# Design review of a minibinder against a cyanobacterial DUF4926 protein

The site on this DUF4926 domain-containing protein from Cyanobacteriota posed a mixed chemical problem. Its strands and loops set acidic side chains beside aliphatic and aromatic patches and an arginine, so a binder had to cover nonpolar surface while leaving charged groups paired or solvated.

Target sequence: MMKPELLDVIELIVDVPKHNLKVGDQGTIVEQFTDTACEVEFTNDYGETLVCAAFSTDQFIVVWKNETRSWVSMCDRLTAIFDLLSGNRQEEVLNFARSLYQQQETA

Starting 69-residue minibinder: MSEERREVEFVRRLREVLREVLRENEEKLPPEERNEILVEVLGEAGGNYDLSDEEIKELFREVIERRRQ

Co-folded model of the target and the binder:
């Protein structure tokens, strides 16, 4: 489901200052090194390399799956981030989601 | 040397050739579209990793044109 595979598109969920990369930057998996490390290439819009380096799977989420040629749903993206959070942070997210739901009901 | 390794190396070569085609055409595409185009060419290569750069460029040009329709 969220397993990073060759030619998936990923999105950073943390800044990576040593490469001048920021949360939200998207790249393509060009090689899987281990279960927890992938080589990811970040490019300009023409596909020219800006950064190609190893990243840990806790630094990004998959947003487009090559196998299915489809975007990962918002729900699955949220779940991927949620699963990386501590239990305390998970509880904070759930509380915030309830708050948003209540606001939407009264708007 | 494994078939998986050969495919990874060929994919790297395809990425290099595709960016040349896009730059020549001044065409900007997001990463998921570039990856879709690459996979279509990879499939059309059918395991023939000895294609020349010009043969690969022609495959890319054909795939890109088809997607515009």
């Amino acid at each position: 489901m969220m397993k990073p595979e060759l030619l998936d598109v990923i999105e950073l969920i943390v800044d990576v200052p040593k490469h001048n990369l920021k949360v939200g930057d998207q790249g393509t998996i060009v090689e899987q090194f281990t279960d927890t490390a992938c080589e990811v290439e970040f490019t300009n819009d023409y596909g020219e390399t800006l950064v190609c380096a190893a990243f840990s799977t806790d630094q990004f989420i998959v947003v487009w799956k090559n196998e299915t040629r489809s975007w990962v749903s918002m729900c699955d993206r949220l779940t991927a981030i949620f699963d990386l959070l501590s239990g305390n942070r998970q509880e904070e997210v759930l509380n915030f989601a309830r708050s948003l739901y209540q606001q939407q009901e009264t708007a | 040397m494994s078939e998986e390794r050969r495919e990874v190396e060929f994919v790297r070569r395809l990425r290099e050739v595709l960016r040349e085609v896009l730059r020549e055409n001044e065409e900007k595409l997001p990463p998921e579209e570039r990856n879709e185009i690459l996979v279509e060419v990879l499939g059309e290569a059918g395991g023939n990793y000895d294609l020349s750069d010009e043969e690969i460029k022609e495959l890319f040009r054909e795939v890109i044109e088809r997607r515009r329709q």

All structures and effects described here were computed predictions, and none was measured. Each variant was built on the running best, initially the starting design, and compared with it.

Variant 1. With Arg12Leu + Glu26Lys, the binder was predicted to hold the target far more loosely. Arg12, in the binder's first helix, had formed salt bridges with target Glu31 and Glu39, whereas leucine offered only nonpolar contact with target Val30. Binder loop position 26 grazed target Tyr46 before and after. The lost charge pairing was the likelier cause, and the variant was dropped.

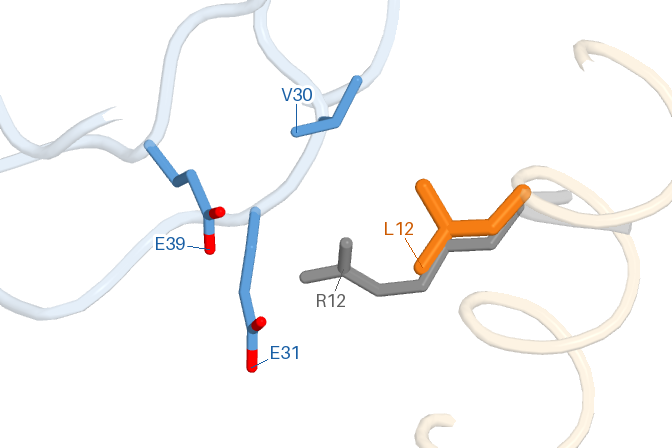
Arg12Leu is shown with target Val30, Glu31 and Glu39, with the old side chain gray, the new one orange and target residues blue. The close-ups each come from a single predicted structure, whose polar contacts are dashed; the text goes by what most predictions agree on, which may be fewer bonds.

Variant 2. Leu22His + Leu29Ile gave a far worse predicted binder. Leu22, in the first helix, had rested against target Tyr46, and the backbone of loop residue Leu29 had hydrogen-bonded to that of target Asp45. The variant could not be placed reliably on the target, leaving no new contacts to interpret. Neither swap was kept.

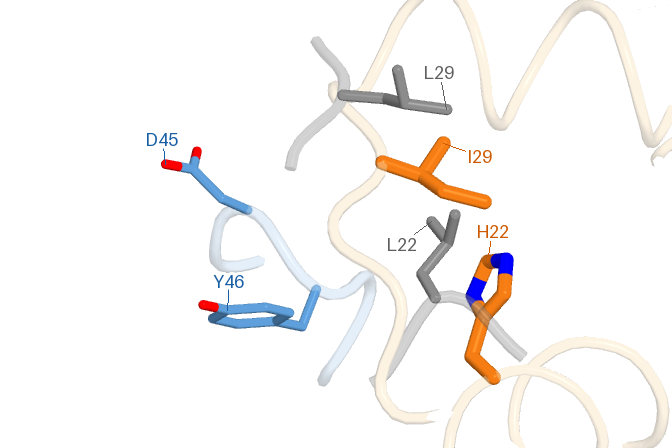
Leu29Ile and Leu22His are shown with target Asp45 and Tyr46.

Variant 3. Here Val39Ala + Glu40Asp raised predicted binding. In the second helix, position 39 still only brushed target Leu7, Asn66 and Arg69, while the shorter Asp40 preserved the salt bridge to that arginine. Binder Glu36 gained contact with target Arg69, and binder Arg15 lost contact with target Thr28. Smaller side chains may have let the helix settle better, though neither swap was isolated. This became the running best.

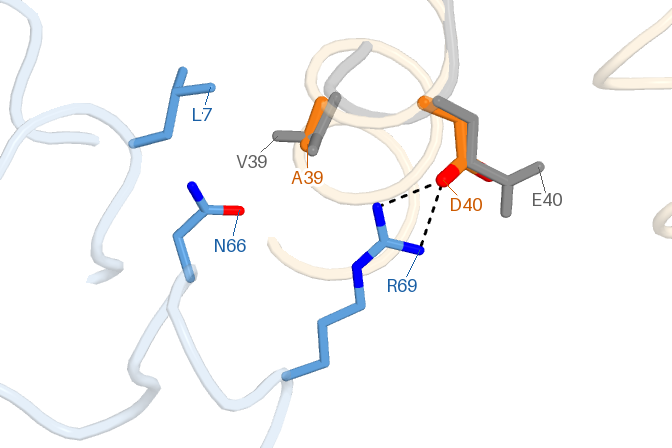
Val39Ala and Glu40Asp are shown with target Leu7, Asn66 and Arg69.

Variant 4. For Arg15Ile + Ala39Tyr, modelled affinity fell far below the running best. First-helix Arg15 had lain against target Val30 and paired with target Glu41; isoleucine scarcely reached either. Tyr39 did meet target Leu7 and Asn66, but binder Leu22 and Arg23 came away from target Tyr46. New contacts apparently could not offset a loosened first helix, and the pair was discarded.

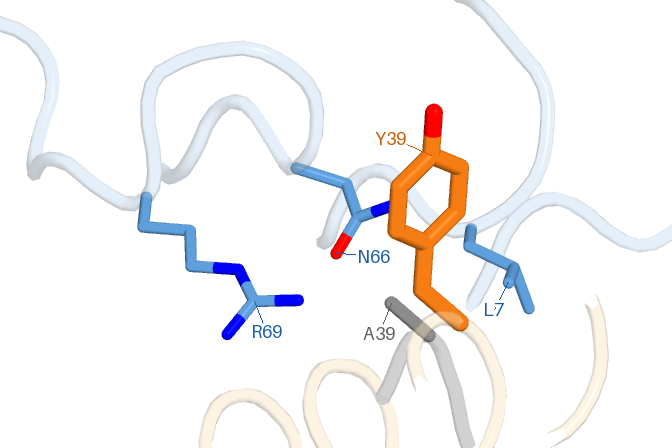
Ala39Tyr is shown with target Leu7, Asn66 and Arg69.

Variant 5. Binding was computed for Arg15Ala + Arg23Ala + Glu26Ala, which hurt it severely. Trimming the first-helix arginines removed salt bridges to target Glu41 and Glu48, along with their packing, and binder Leu22 lost target Tyr46. Position 26 stayed marginal. The result suggested that these arginines supplied both complementary charge and useful surface. The running best stood.

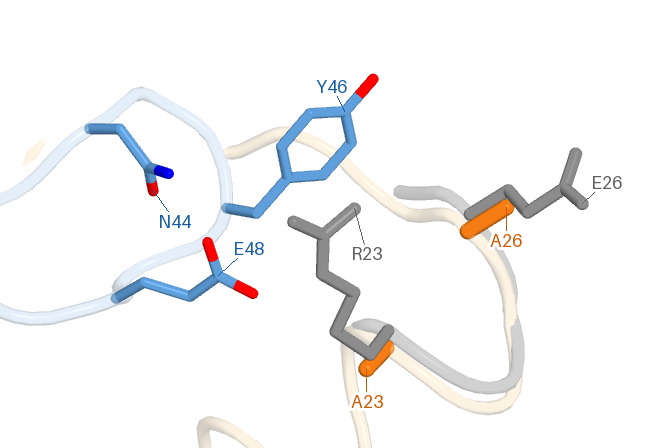
Arg23Ala and Glu26Ala are shown with target Asn44, Tyr46 and Glu48.

Variant 6. Taken together, Lys28Arg + Asp40Tyr appeared to disfavor predicted binding strongly. In the binder's loop, arginine lay against target Asp45 and Tyr46 as lysine had. Tyr40, however, gave up the salt bridge to target Arg69 and found no lasting partner, and binder Glu36 also lost that arginine. Removing the acid seemed the likelier cause. Both swaps were dropped.

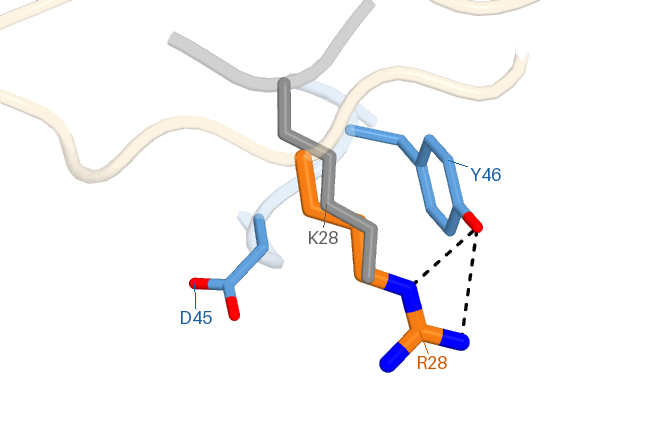
Lys28Arg is shown with target Asp45 and Tyr46.

Variant 7. With Leu22Tyr + Asp40Ser, the binder was expected to bind far more loosely. The bulkier Tyr22 did not maintain leucine's contact with target Tyr46, which binder Arg23 also lost. Ser40 reached target Arg69, but through a hydrogen bond without charge pairing. Either loss could have mattered, and neither swap was carried forward.

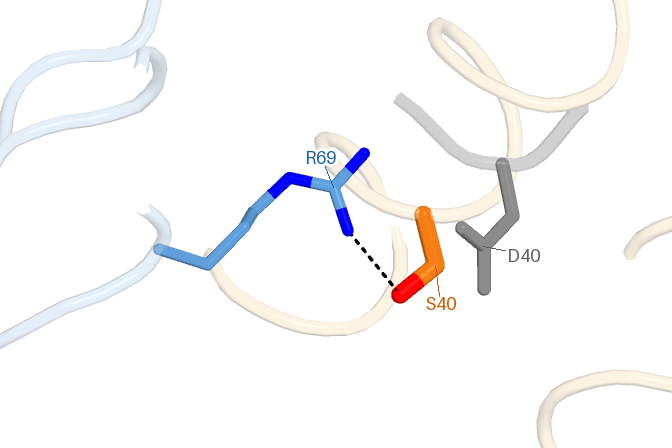
Asp40Ser is shown with target Arg69.

Variant 8. Glu26Val + Glu32Phe + Arg34His made a much worse binder in the prediction. In the second helix, Glu32 had leaned on target Trp64 and Trp71, while Arg34 had hydrogen-bonded to target Thr43 and the Asp45 backbone. Histidine may have been too short to replace those bonds, but no trustworthy complex emerged to show this. The variant was set aside.

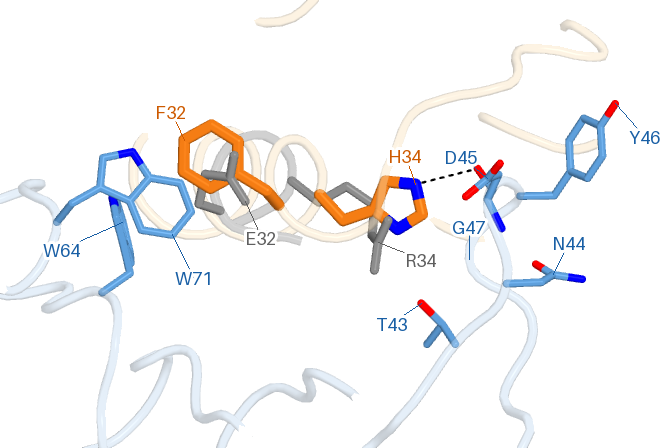
Arg34His and Glu32Phe are shown with target Thr43, Asn44, Asp45, Tyr46, Gly47, Trp64 and Trp71.

Variant 9. Here Arg5Thr + Glu7Asp + Asn35Glu lowered predicted binding sharply. In the first helix, Arg5 had paired with target Glu31, and Glu7 had touched target Leu6. Second-helix Asn35 had hydrogen-bonded to target Thr28 and the Leu7 backbone. A longer, charged side chain lacking an amide donor plausibly suited that spot poorly, although the new arrangement was too uncertain to read. Nothing was kept.

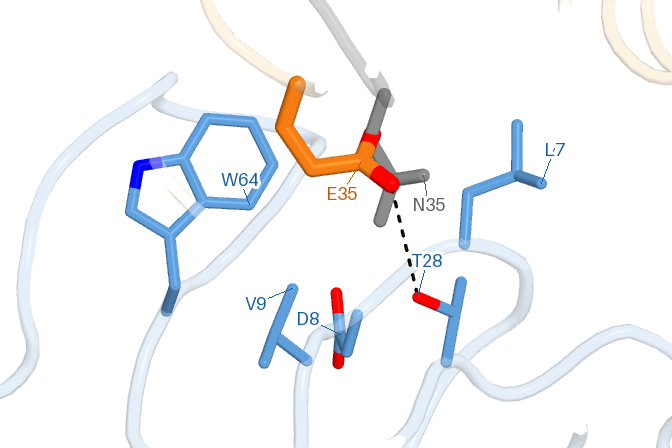
Asn35Glu is shown with target Leu7, Asp8, Val9, Thr28 and Trp64.

Variant 10. For Val8Thr + Asn35Thr, computed affinity was greatly diminished. First-helix Thr8 still sat against target Glu31. Thr35 kept the hydrogen bond to target Thr28 and contact with target Leu7 and Trp64, but lost the bond to the Leu7 backbone. Binder Arg34 also lost its bond to the backbone of target Asp45. Those backbone bonds may explain the drop, and the running best stayed.

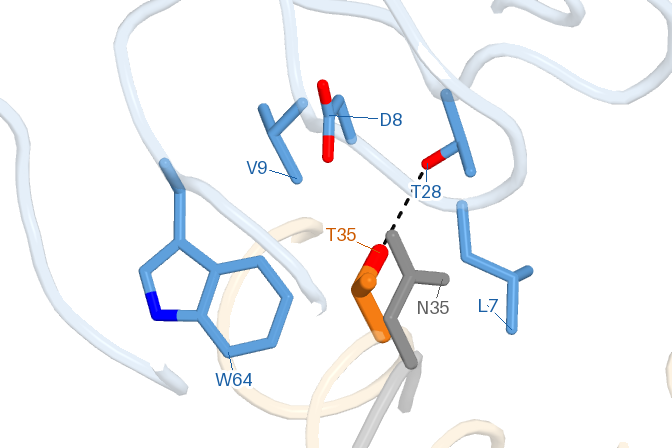
Asn35Thr is shown with target Leu7, Asp8, Val9, Thr28 and Trp64.

Variant 11. Binding was modelled for Leu22Asn + Glu36Tyr, which hurt it badly. A polar amide replaced the leucine beside target Tyr46, and a large ring replaced the second-helix glutamate that had touched target Trp64 and Arg69. Without a dependable bound structure, the contacts could not explain the loss. The pair was discarded.

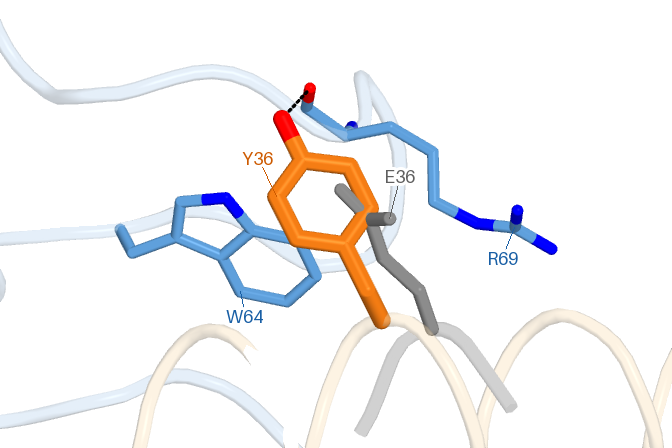
Glu36Tyr is shown with target Trp64 and Arg69.

Variant 12. As a pair, Glu26Leu + Glu36Gln appeared strongly unfavorable to predicted binding. Leu26 remained at the fringe of target Tyr46. Gln36 kept target Trp64 but lost target Arg69, suggesting that the negative charge had been useful. Farther away, binder Leu22 and Arg23 left target Tyr46, and binder Arg34 lost its bond to target Asp45, so the cause may not have been local. Neither swap was retained.

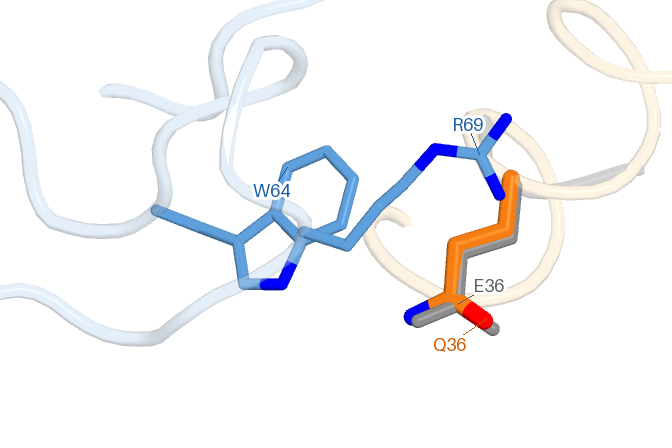
Glu36Gln is shown with target Trp64 and Arg69.

Variant 13. With Arg19Ala + Glu32His, the binder was predicted to bind more tightly. First-helix position 19 gave up a salt bridge to target Glu41 and a hydrogen bond to the target Gly47 backbone, and alanine nestled against target Gly47 and Glu48. His32 kept contact with target Trp64 and Trp71. Binder Arg15 may have made Arg19's bridge dispensable, or a ring may have suited the tryptophans better than an acid; the effects were not separated. This became the running best.

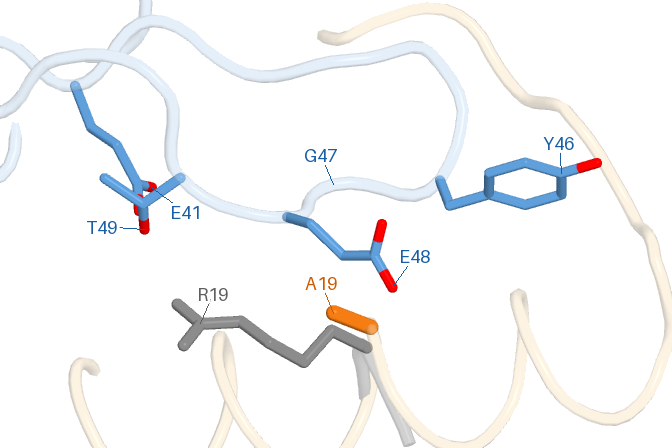
Arg19Ala is shown with target Glu41, Tyr46, Gly47, Glu48 and Thr49.

Variant 14. Glu4Tyr + Leu29Lys + Pro31Ile gave a better predicted binder. In the first helix, Tyr4 hydrogen-bonded to the backbone of target Gln32, where glutamate had made no stable contact. Second-helix Ile31 kept proline's contact with target Val9 and extended to target Gly27. Lys29 preserved the backbone bond to target Asp45. The added bond and packing were both plausible contributors, and all three swaps entered the running best.

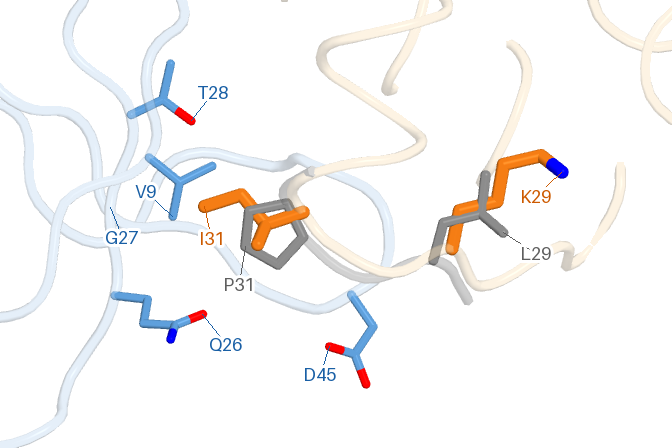
Pro31Ile and Leu29Lys are shown with target Val9, Gln26, Gly27, Thr28 and Asp45.

Variant 15. Here Arg5Gln + Lys29Leu kept predicted binding about steady. Gln5 lost the salt bridge to target Glu31, while the restored Leu29 made the same backbone bond to target Asp45. Unless the swaps cancelled, Arg5's bridge was expendable and Lys29 had contributed little to the preceding gain. The running best was unchanged.

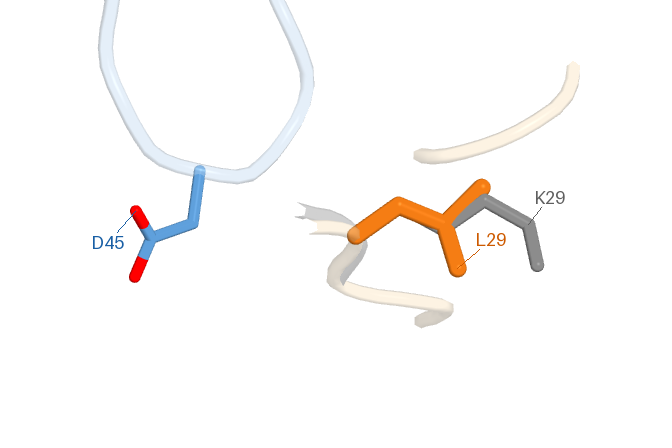
Lys29Leu is shown with target Asp45.

Variant 16. For Ala19Val + Glu27Asp, modelled affinity was roughly retained. Valine lay against target Gly47 and Glu48 as alanine had, and binder loop position 27 still only skimmed target Asp45 and Tyr46. Position 19 seemed to accept a slightly larger nonpolar group, but neither swap was adopted.

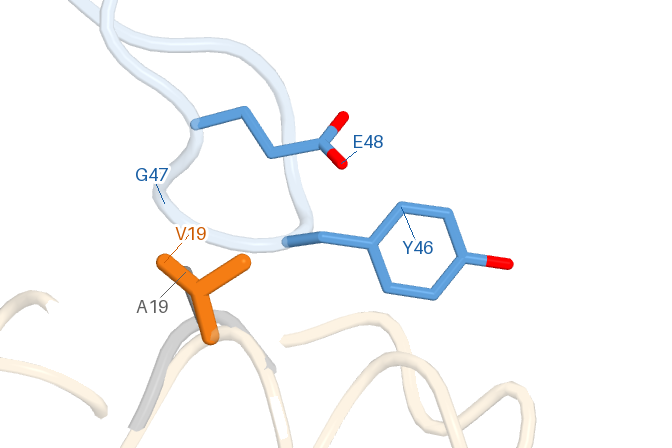
Ala19Val is shown with target Tyr46, Gly47 and Glu48.

Variant 17. Binding was computed for Leu22Trp + Arg23Phe, which hurt it. Both aromatic side chains made only glancing contact, forfeiting the packing against target Tyr46 and the salt bridge to target Glu48. Hydrogen bonds from binder Lys29 to target Asp45 and from binder Arg34 to target Thr43 also disappeared. The rings may have disturbed the fit around this target loop, and they were not kept.

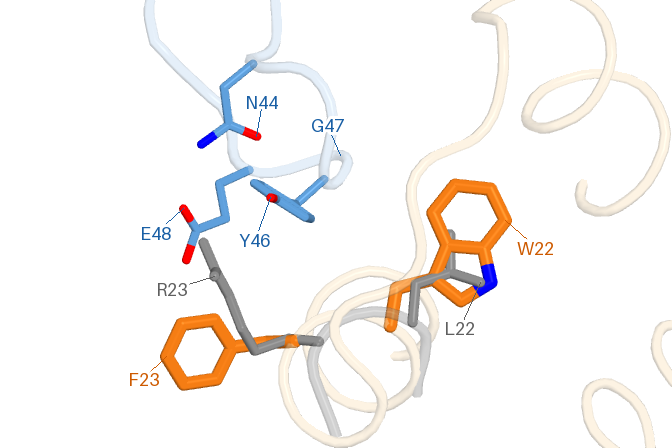
Arg23Phe and Leu22Trp are shown with target Asn44, Tyr46, Gly47 and Glu48.

The overall best was variant 14, carrying Glu4Tyr + Arg19Ala + Leu29Lys + Pro31Ile + Glu32His + Val39Ala + Glu40Asp. It was predicted to bind far better than the start, with a confidently modelled interface.

Final sequence: MSEYRREVEFVRRLREVLAEVLRENEEKKPIHERNEILADVLGEAGGNYDLSDEEIKELFREVIERRRQ

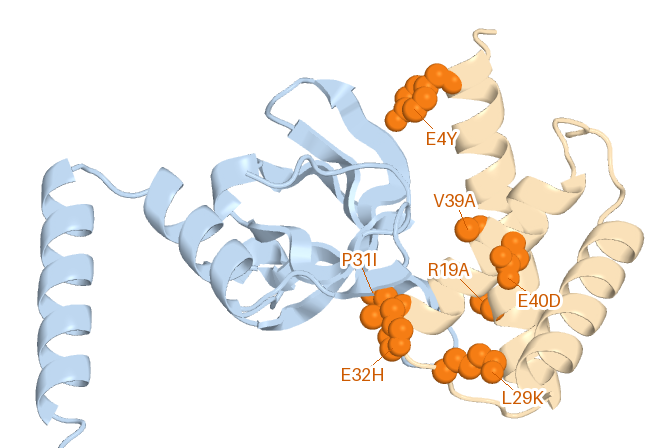
The final complex is shown with the target pale blue, the binder pale orange and side chains that differ from the start as orange spheres.

Because swaps always came in groups, the preferences at individual positions remained inferences. Along the binder's first helix, the predictions favored Arg15 and Arg23 facing target Glu41 and Glu48, and Leu22 against target Tyr46. They also favored keeping binder Arg12, although its initial salt bridges were not among the final contacts. In the second helix, they favored Arg34 and Asn35 for hydrogen bonds to the target's backbone and threonines, and acids at 36 and 40 beside target Arg69.

Predicted gains came with small residues at binder positions 19 and 39, tyrosine at 4, isoleucine at 31 and histidine at 32. Position 29 bonded through its backbone with either leucine or lysine. The predictions argued against polar or aromatic replacements at 22, removing the charges at 12, 15, 23, 36 or 40, and altering the reach of the hydrogen-bonding side chains at 34 and 35.